# Ranked variants of a minibinder against an ester cyclase

The target is an ester cyclase from Actinomycetota.

Target sequence: MADAKLIVKRLIEEPWKGNWDVIDEYAAPGYLGHDSAEPEPHRGPAGLRANFEKYIAGFPDGRITVDDQVAEGDKVATRWTGRGTQTGEVAGVAPTGKEVTVTGLTISRLEGNQVVEEWTTWDTLGMLVQLGAIPEPARR

Starting binder sequence: SDAMDRFVDLIERLKRQEDRVVALLKQGKLSKAQMERIMEIMIQINMKKVKFALSGDEKYLDEIQALLDELQAVIDS

Here is the predicted structure of the unmutated complex.
């Protein structure tokens, strides 16, 4: 329980700090990551790393902070906040210099000390609105 | 437009359900099956929000509404 929460927290937070060793240590070879921003799941430690790299390229100063975690059975639910300044291209959007804050929820399934599958939903629309790429939805 | 008003309503409904999910997770009141299905549904809704925002295609609003109805039913089960 406590070890599983820490494993997941490190997987979410540490790549943003440049610490990639956590992926090789804790992401299973058959890792499968489902993400609301991606049409296809990312696969294995290499796929997980590649997904982090493209967002970090857009937000080199970016950080994700774990806000809450709950462990139940073989799963950890993690609520997180991401912040960064867009100084690189991301999601087809040229650098804007704008600061972005988004929230997300990830459920991670573990086998032993490794994460084997994750489901992540996060406010991708909110990111695009804050970057100015999409008009803010508003009632008339 | 009516479509944009509908979209904002669906986004607000999603936010309320997300808050419910977080609260129930903290209380240990969601089963493993609920957690998996909830995340699958929420992933699809968040994808379709972006698709509607980029295309204006109202089919995505119908799909989001159906997914929100299912989400509520899973949470309430």
């Amino acid at each position: 329980m406590a070890d599983a929460k820490l494993i997941v927290k490190r997987l979410i937070e540490e790549p943003w700090k440049g610490n990639w060793d956590v992926i090789d240590e804790y992401a299973a070879p058959g890792y499968l990551g489902h993400d609301s921003a991606e049409p296809e799941p990312h696969r294995g430690p290499a796929g997980l790393r590649a997904n982090f790299e493209k967002y970090i390229a857009g937000f080199p100063d970016g950080r994700i902070t774990v806000d809450d975690q709950v462990a139940e059975g073989d799963k950890v639910a993690t609520r997180w906040t991401g912040r960064g300044t867009q100084t690189g291209e991301v999601a087809g959007v040229a650098p804007t210099g704008k600061e972005v804050t988004v929230t997300g929820l990830t459920i991670s399934r573990l086998e032993g000390n490794q994460v084997v599958e994750e489901w992540t939903t996060w406010d991708t629309l909110g990111m695009l609105v804050q970057l100015g790429a999409i008009p803010e939805p508003a009632r008339r | 437009s009516d479509a944009m008003d509908r979209f904002v309503d669906l986004i607000e409904r999603l936010k309320r359900q997300e808050d419910r999910v977080v609260a129930l997770l903290k209380q240990g009141k969601l089963s493993k099956a609920q957690m998996e299905r909830i995340m699958e549904i929420m992933i699809q809704i968040n994808m379709k929000k972006v698709k509607f925002a980029l295309s204006g295609d109202e089919k995505y609003l119908d799909e989001i509404q159906a997914l929100l109805d299912e989400l509520q039913a899973v949470i309430d089960s």

Every structure and binding effect described here is a computational prediction, not a measurement.

## Design 1: D9S + N46Q

Predicted binding after D9S + N46Q is far weaker than for the parent, meaning the best design so far, here the starting binder. In the parent, Asp9 on helix 1 forms a salt bridge with target Arg139, and Asn46 on helix 2 hydrogen-bonds to target Thr121. Serine lacks the charge and glutamine may overreach, but the variant cannot be placed reliably on the target, and neither edit can be singled out. Both are dropped.

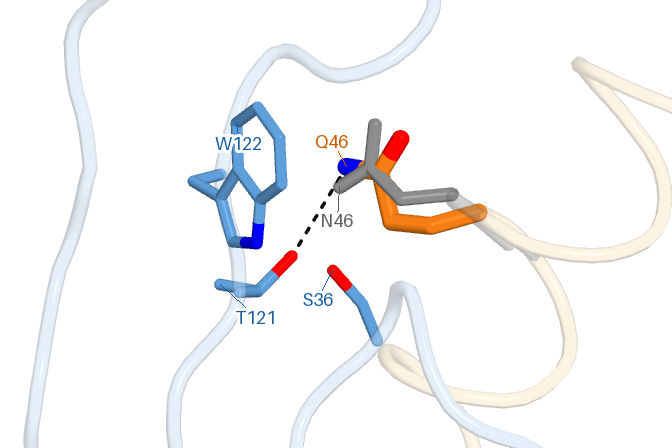
N46Q beside target Ser36, Thr121 and Trp122, with the old side chain in gray, the new one in orange and target residues in blue. Throughout, dashed lines are the polar contacts of just the one model drawn; the description keeps to bonds found in a majority of the models.

## Design 2: M35Q

M35Q is evaluated for its effect on binding, and the computed call is strongly unfavorable. The parent's Met35, on helix 2, rests against Ile107 on a target strand. Glutamine is similar in length, so the likely problem is a polar amide against a hydrocarbon side chain, although no dependable complex emerges to show this. Met35 stays.

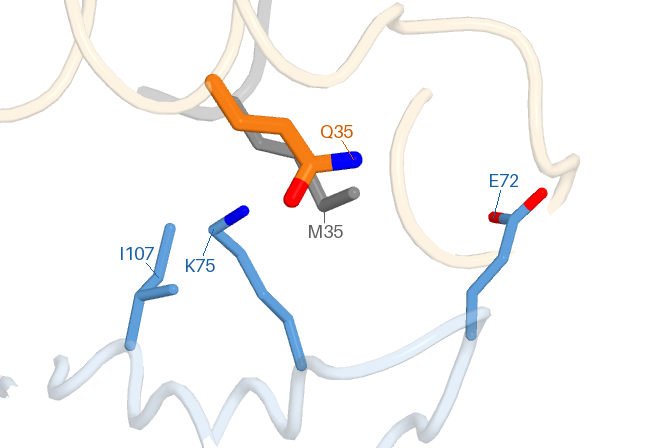
M35Q with target Glu72, Lys75 and Ile107.

## Design 3: D9A

The takeaway for D9A is that predicted binding deteriorates sharply. Alanine removes the carboxylate that pairs binder Asp9 with Arg139 in a target loop, and the binder's placement becomes uncertain. Because this edit comes alone, it suggests that the salt bridge matters and that losing it could be enough to explain design 1. The parent is unchanged.

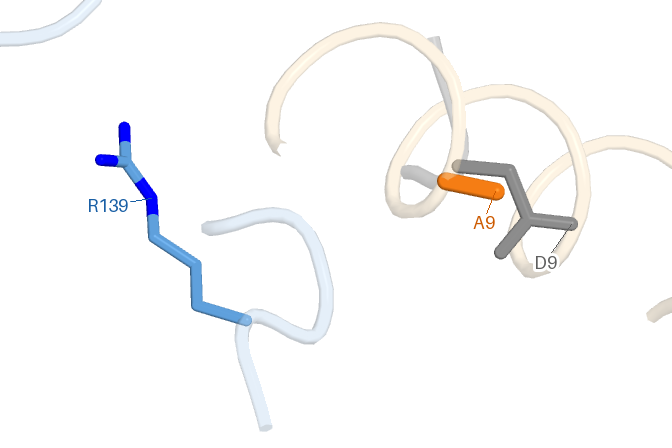
D9A with target Arg139.

## Design 4: I75M

Carrying I75M, the binder is greatly improved in predicted binding relative to the parent. Binder position 75 lies on helix 3, and neither isoleucine nor methionine makes a lasting contact with the target there, so the contacts do not explain the gain. The flexible, unbranched methionine might help the helices settle against one another, but that is conjecture. This design becomes the parent.

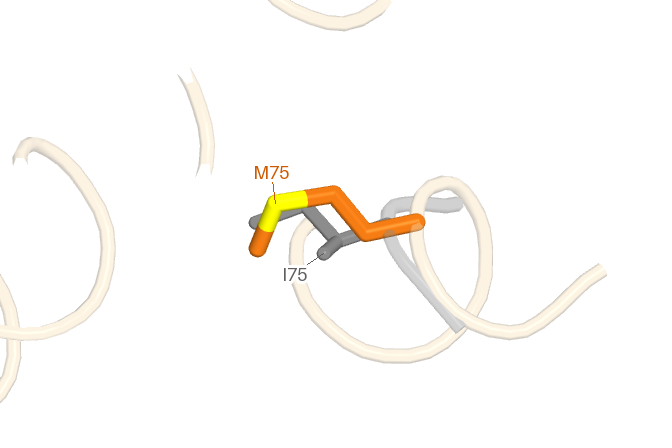
I75M, with no target residue near enough to be drawn.

## Design 5: D9A + K32E

Our calculations indicate that D9A + K32E strongly disfavors complex formation. On helix 2, binder Lys32 only grazes target Asp74 and Lys75, whereas Glu32 forms a salt bridge with Lys75 while sitting near the like charge of Asp74. On helix 1, Ala9 gives up the bridge to target Arg139. Binder Asp5 also loses target Arg139 and Arg140, and binder Val8 loses target Pro137. D9A is damaging alone, so it may account for the result. Neither edit is kept.

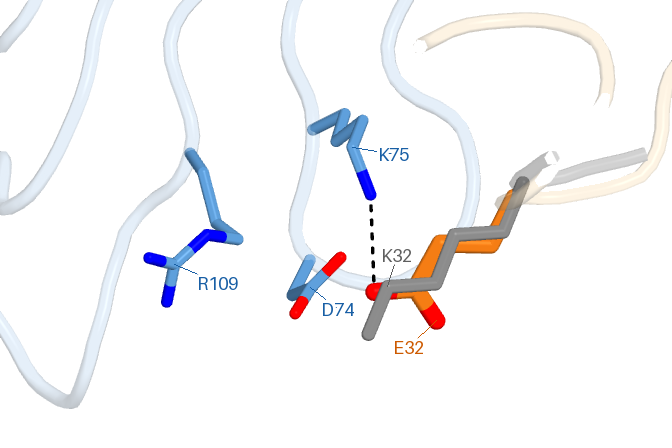
K32E with target Asp74, Lys75 and Arg109.

## Design 6: D5N + D9K

If D5N + D9K were made, binding would be expected to suffer badly. The parent's Asp5, on helix 1, lies against target Arg139 and hydrogen-bonds to the backbone of Arg140, close to the salt bridge made by binder Asp9. Neither Asn5 nor Lys9 holds on to the target. Binder Val8 and Ile11 also come away from target Pro137, and Val8 from Arg139. Neutralizing one acid and reversing the other's charge plausibly loosens this stretch of helix from the positive loop. The parent stands.

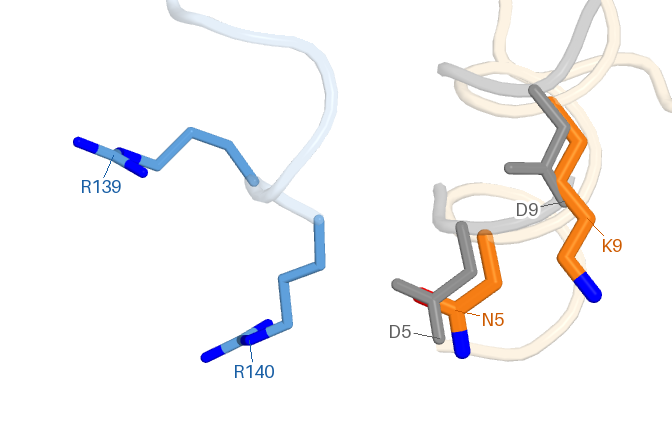
D5N + D9K with target Arg139 and Arg140.

## Design 7: M35Q

Modelled binding after M35Q, now in the I75M background, is far weaker. This parent's Met35 lies against both Lys75 and Ile107 of the target, while the glutamine variant has no well-defined bound arrangement. The agreement with design 2 suggests a need for a nonpolar side chain that Met75 does not offset. The edit is dropped again.

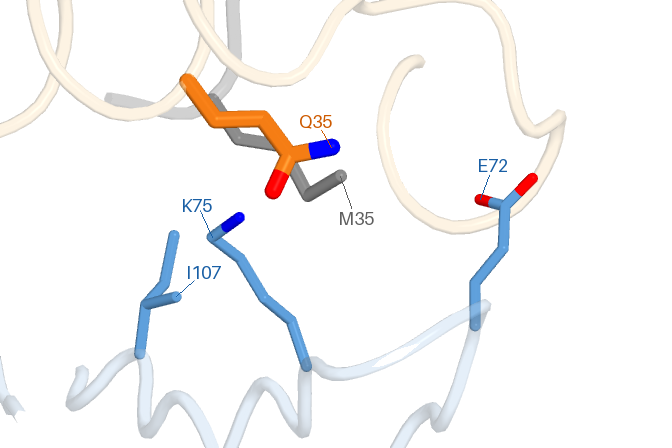
M35Q near target Glu72, Lys75 and Ile107.

## Design 8: I11N + E12V

I11N + E12V is assessed for its effect on binding, and the prediction is strongly unfavorable. On the parent's helix 1, Ile11 touches target Pro137 and Glu12 pairs with target Arg139. Neither replacement keeps a stable contact, and binder Asp5 and Val8 lose contacts with the same loop. Farther along the helix, binder Glu18 and Asp19 gain a backbone hydrogen bond and a salt bridge, respectively, with target Arg79, and binder Leu25 meets target Glu72. These apparently do not make up for the loop, and both edits are discarded.

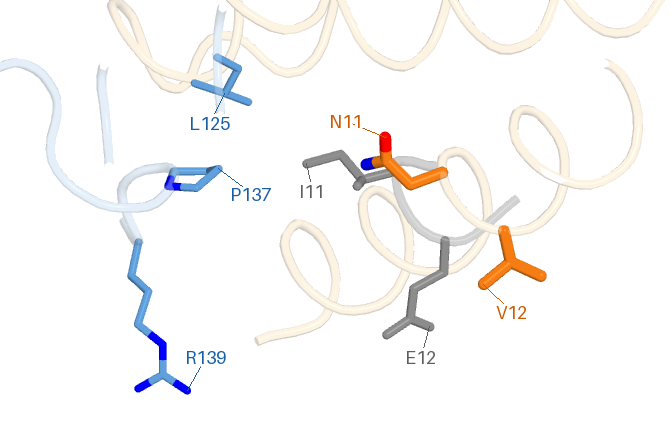
I11N + E12V with target Leu125, Pro137 and Arg139.

## Design 9: E12R

For E12R, the takeaway is a steep decline in predicted binding. The parent's Glu12 forms a salt bridge with target Arg139, and arginine would set one positive charge against another. Repulsion is a reasonable inference, though the variant yields no trustworthy bound structure. Together with design 8, this points to a preference for an acid here. Glu12 is retained.

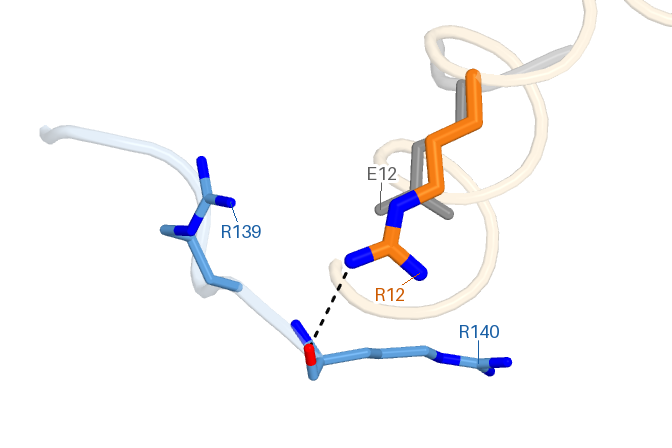
E12R with target Arg139 and Arg140.

## Design 10: I11Y + E36D

With I11Y + E36D, the binder is severely impaired in computed binding compared with the parent. The parent's Ile11 sits against target Pro137, and its Glu36, on helix 2, pairs with target Lys75 and leans on target Trp119. Tyrosine may be too bulky beside the proline, or aspartate too short to reach its partners. The bound arrangement is uncertain and the two effects cannot be separated. Neither edit carries forward.

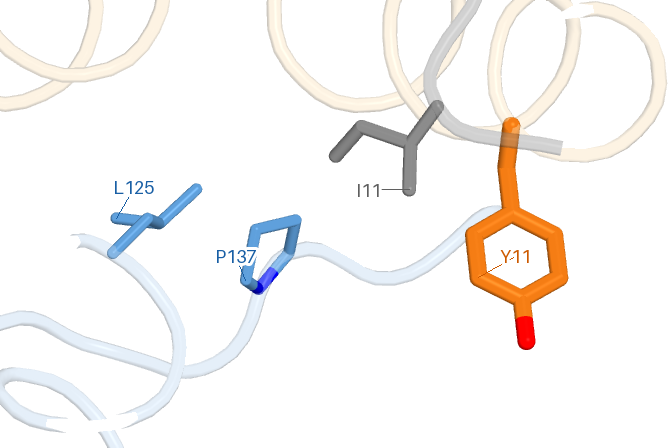
I11Y, overlaid on the parent's pose, with target Leu125 and Pro137.

## Design 11: L14F + K49L

Our calculations indicate that L14F + K49L favors complex formation. Binder position 14, on helix 1, has no persistent target contact as either leucine or phenylalanine. On helix 2, Lys49 forms a salt bridge with target Asp123 and lies against target Leu125, whereas Leu49 merely brushes Leu125. The contacts therefore do not explain the gain. Better packing within the binder is possible, but neither edit can take the credit alone. Both join I75M in the new parent.

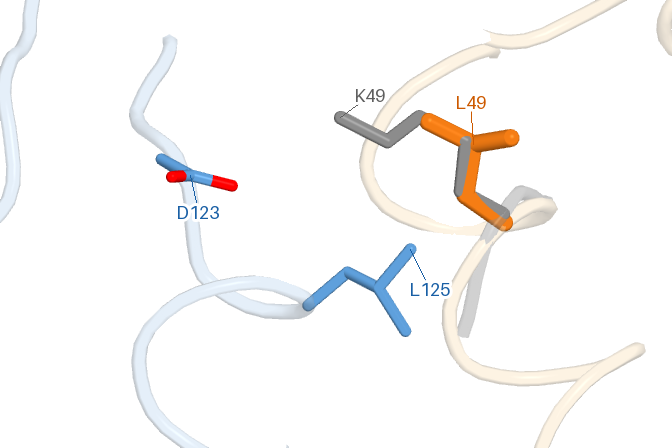
K49L with target Asp123 and Leu125.

## Design 12: M47Y

If M47Y were made, binding would be expected to stay about the same. The parent's Met47, on helix 2, touches Ser36 in a target loop. Tyrosine keeps that contact and extends to target Glu38 and Pro39, while binder Asp5 loses its hydrogen bond to the backbone of target Arg140. Covering more of this fairly polar loop seems to bring no net benefit, and the parent keeps Met47.

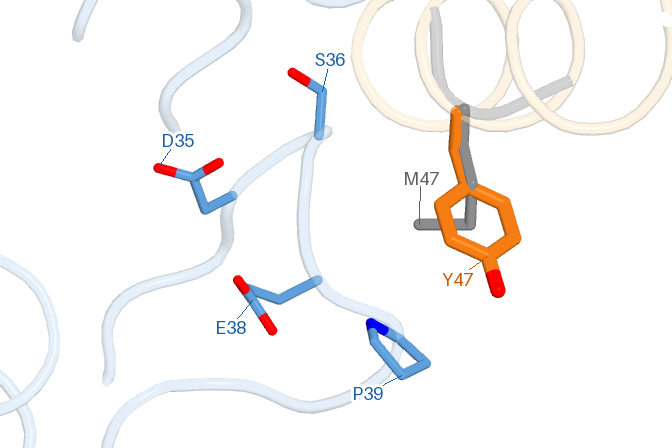
M47Y with target Asp35, Ser36, Glu38 and Pro39.

## Design 13: I43Y

Binding after I43Y is predicted to be much weaker. The parent's Ile43, on helix 2, nestles among target His34, Ser36, Trp119, Thr120 and Thr121. Tyrosine keeps His34 and Ser36 and hydrogen-bonds to the backbone of target Asp35, but leaves the strand from Trp119 to Thr121. Binder Leu25 trades target Leu105 for Val70, and binder Glu36 and Met47 lose target Trp119 and Ser36, respectively. The ring probably fits this site poorly and shifts the binder. Ile43 stays.

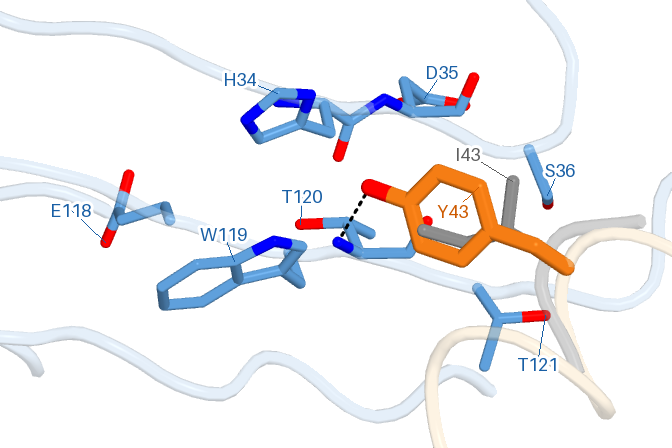
I43Y with target His34, Asp35, Ser36, Trp119, Thr120 and Thr121.

## Design 14: L25R + L49V

L25R + L49V is evaluated for binding, and the computed verdict is strongly unfavorable. The parent's Leu25, on helix 1, covers Ala77 and Leu105 on the target's strands, while its Leu49 only skims target Leu125. Arginine would bring a charge onto a nonpolar patch, and valine suits a helix less well than leucine. Either could contribute, and there is no reliable complex to help decide. Both edits are dropped.

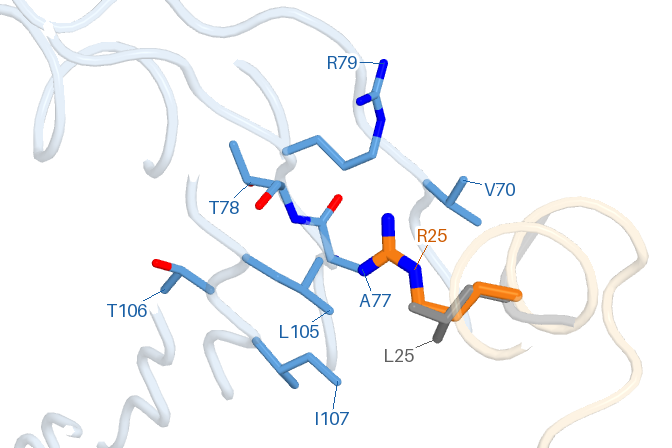
L25R, overlaid on the parent's pose, with target Val70, Ala77, Arg79, Leu105 and Ile107.

## Design 15: K26I + I43L

The takeaway for K26I + I43L is that modelled binding deteriorates greatly. On helix 1, binder Lys26 pairs with target Asp68, despite the like charge of nearby target Arg79. Ile26 rests on target Val70 instead. Binder Leu43 keeps all of isoleucine's partners and adds target Asp35. Elsewhere, binder Met35 gains target Glu72 and binder Asp5 loses target Arg139. The cost may come from the missing salt bridge, from leucine's different branching, or from both. The parent is unchanged.

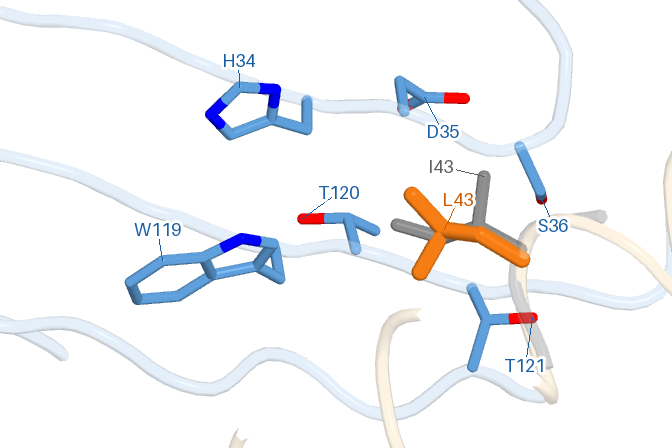
I43L with target His34, Asp35, Ser36, Trp119, Thr120 and Thr121.

## Design 16: K32S

Carrying K32S, the binder is predicted to bind better than the parent. The parent's Lys32 lies close to the like charge of target Lys75, and serine replaces that encounter with a hydrogen bond. Binder Met35 gains target Glu72 and binder Met39 gains target Thr120, though binder Asp5 loses its hydrogen bond to target Arg140. Relieving the repulsion plausibly lets helix 2 sit closer. Unlike the glutamate of design 5, serine also adds no negative charge beside target Asp74. This design becomes the parent.

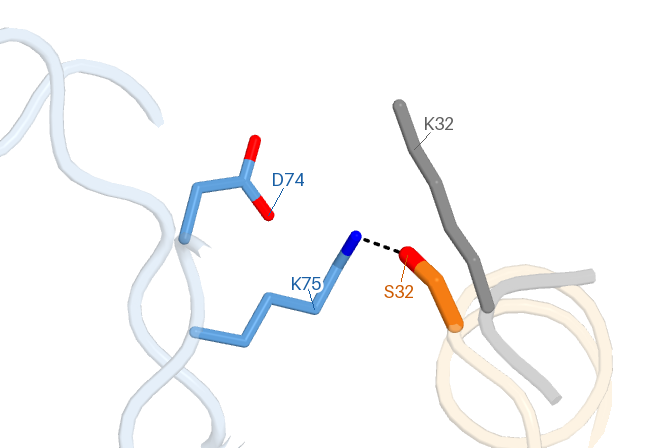
K32S with target Asp74 and Lys75.

## Design 17: E36N

Our calculations indicate that E36N is roughly neutral toward complex formation. The parent's Glu36 lies against target Lys75 and Trp119 and forms a salt bridge with the lysine. Asn36 makes only a hydrogen bond to Lys75, while binder Asp5 regains the backbone of target Arg140 and binder Phe7 meets target Leu125. This salt bridge appears replaceable, but with no clear gain the parent keeps Glu36.

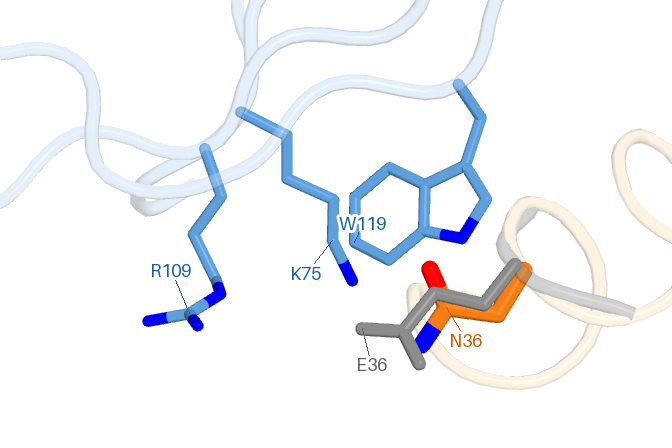
E36N with target Lys75, Arg109 and Trp119.

## The best design and what the target wants

Design 16 is the best overall. It carries L14F + K32S + K49L + I75M and is predicted to bind far better than the starting binder, with a confidently modelled interface.

Final sequence: SDAMDRFVDLIERFKRQEDRVVALLKQGKLSSAQMERIMEIMIQINMKLVKFALSGDEKYLDEIQALLDELQAVMDS

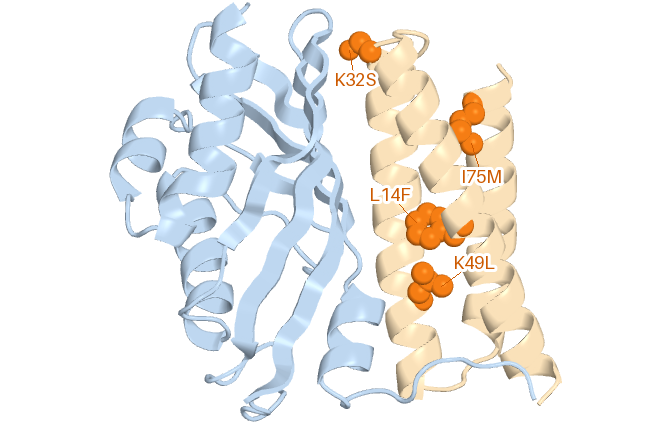
The whole final complex, with the target in pale blue, the binder in pale orange and the side chains that differ from the start as orange spheres.

On binder helix 1, the predictions favor acids at positions 9 and 12, facing target Arg139, where single edits that remove or reverse the charge are very costly. They are also consistent with keeping binder Asp5 by that loop, Ile11 against target Pro137, Leu25 on target Ala77 and Leu105, and Lys26 by target Asp68, though this evidence comes only from paired edits.

On binder helix 2, they favor a nonpolar methionine at 35 against target Ile107, a compact isoleucine at 43 between target His34 and the Trp119 strand, and a small, neutral hydrogen-bonding residue at 32 beside target Lys75. Position 36 accepts glutamate or asparagine, and 47 methionine or tyrosine. Binder Met39, Met42, Asn46 and Val50 also line the interface but are not tested individually. Met75 and the pairing of Phe14 with Leu49 are favored despite little or no target contact.

The predictions argue against a positive charge facing target Arg139, a polar amide at binder position 35 and a bulky ring at 43. They also caution against judging an edit by the contacts it adds, since new contacts can accompany unchanged or much weaker predicted binding.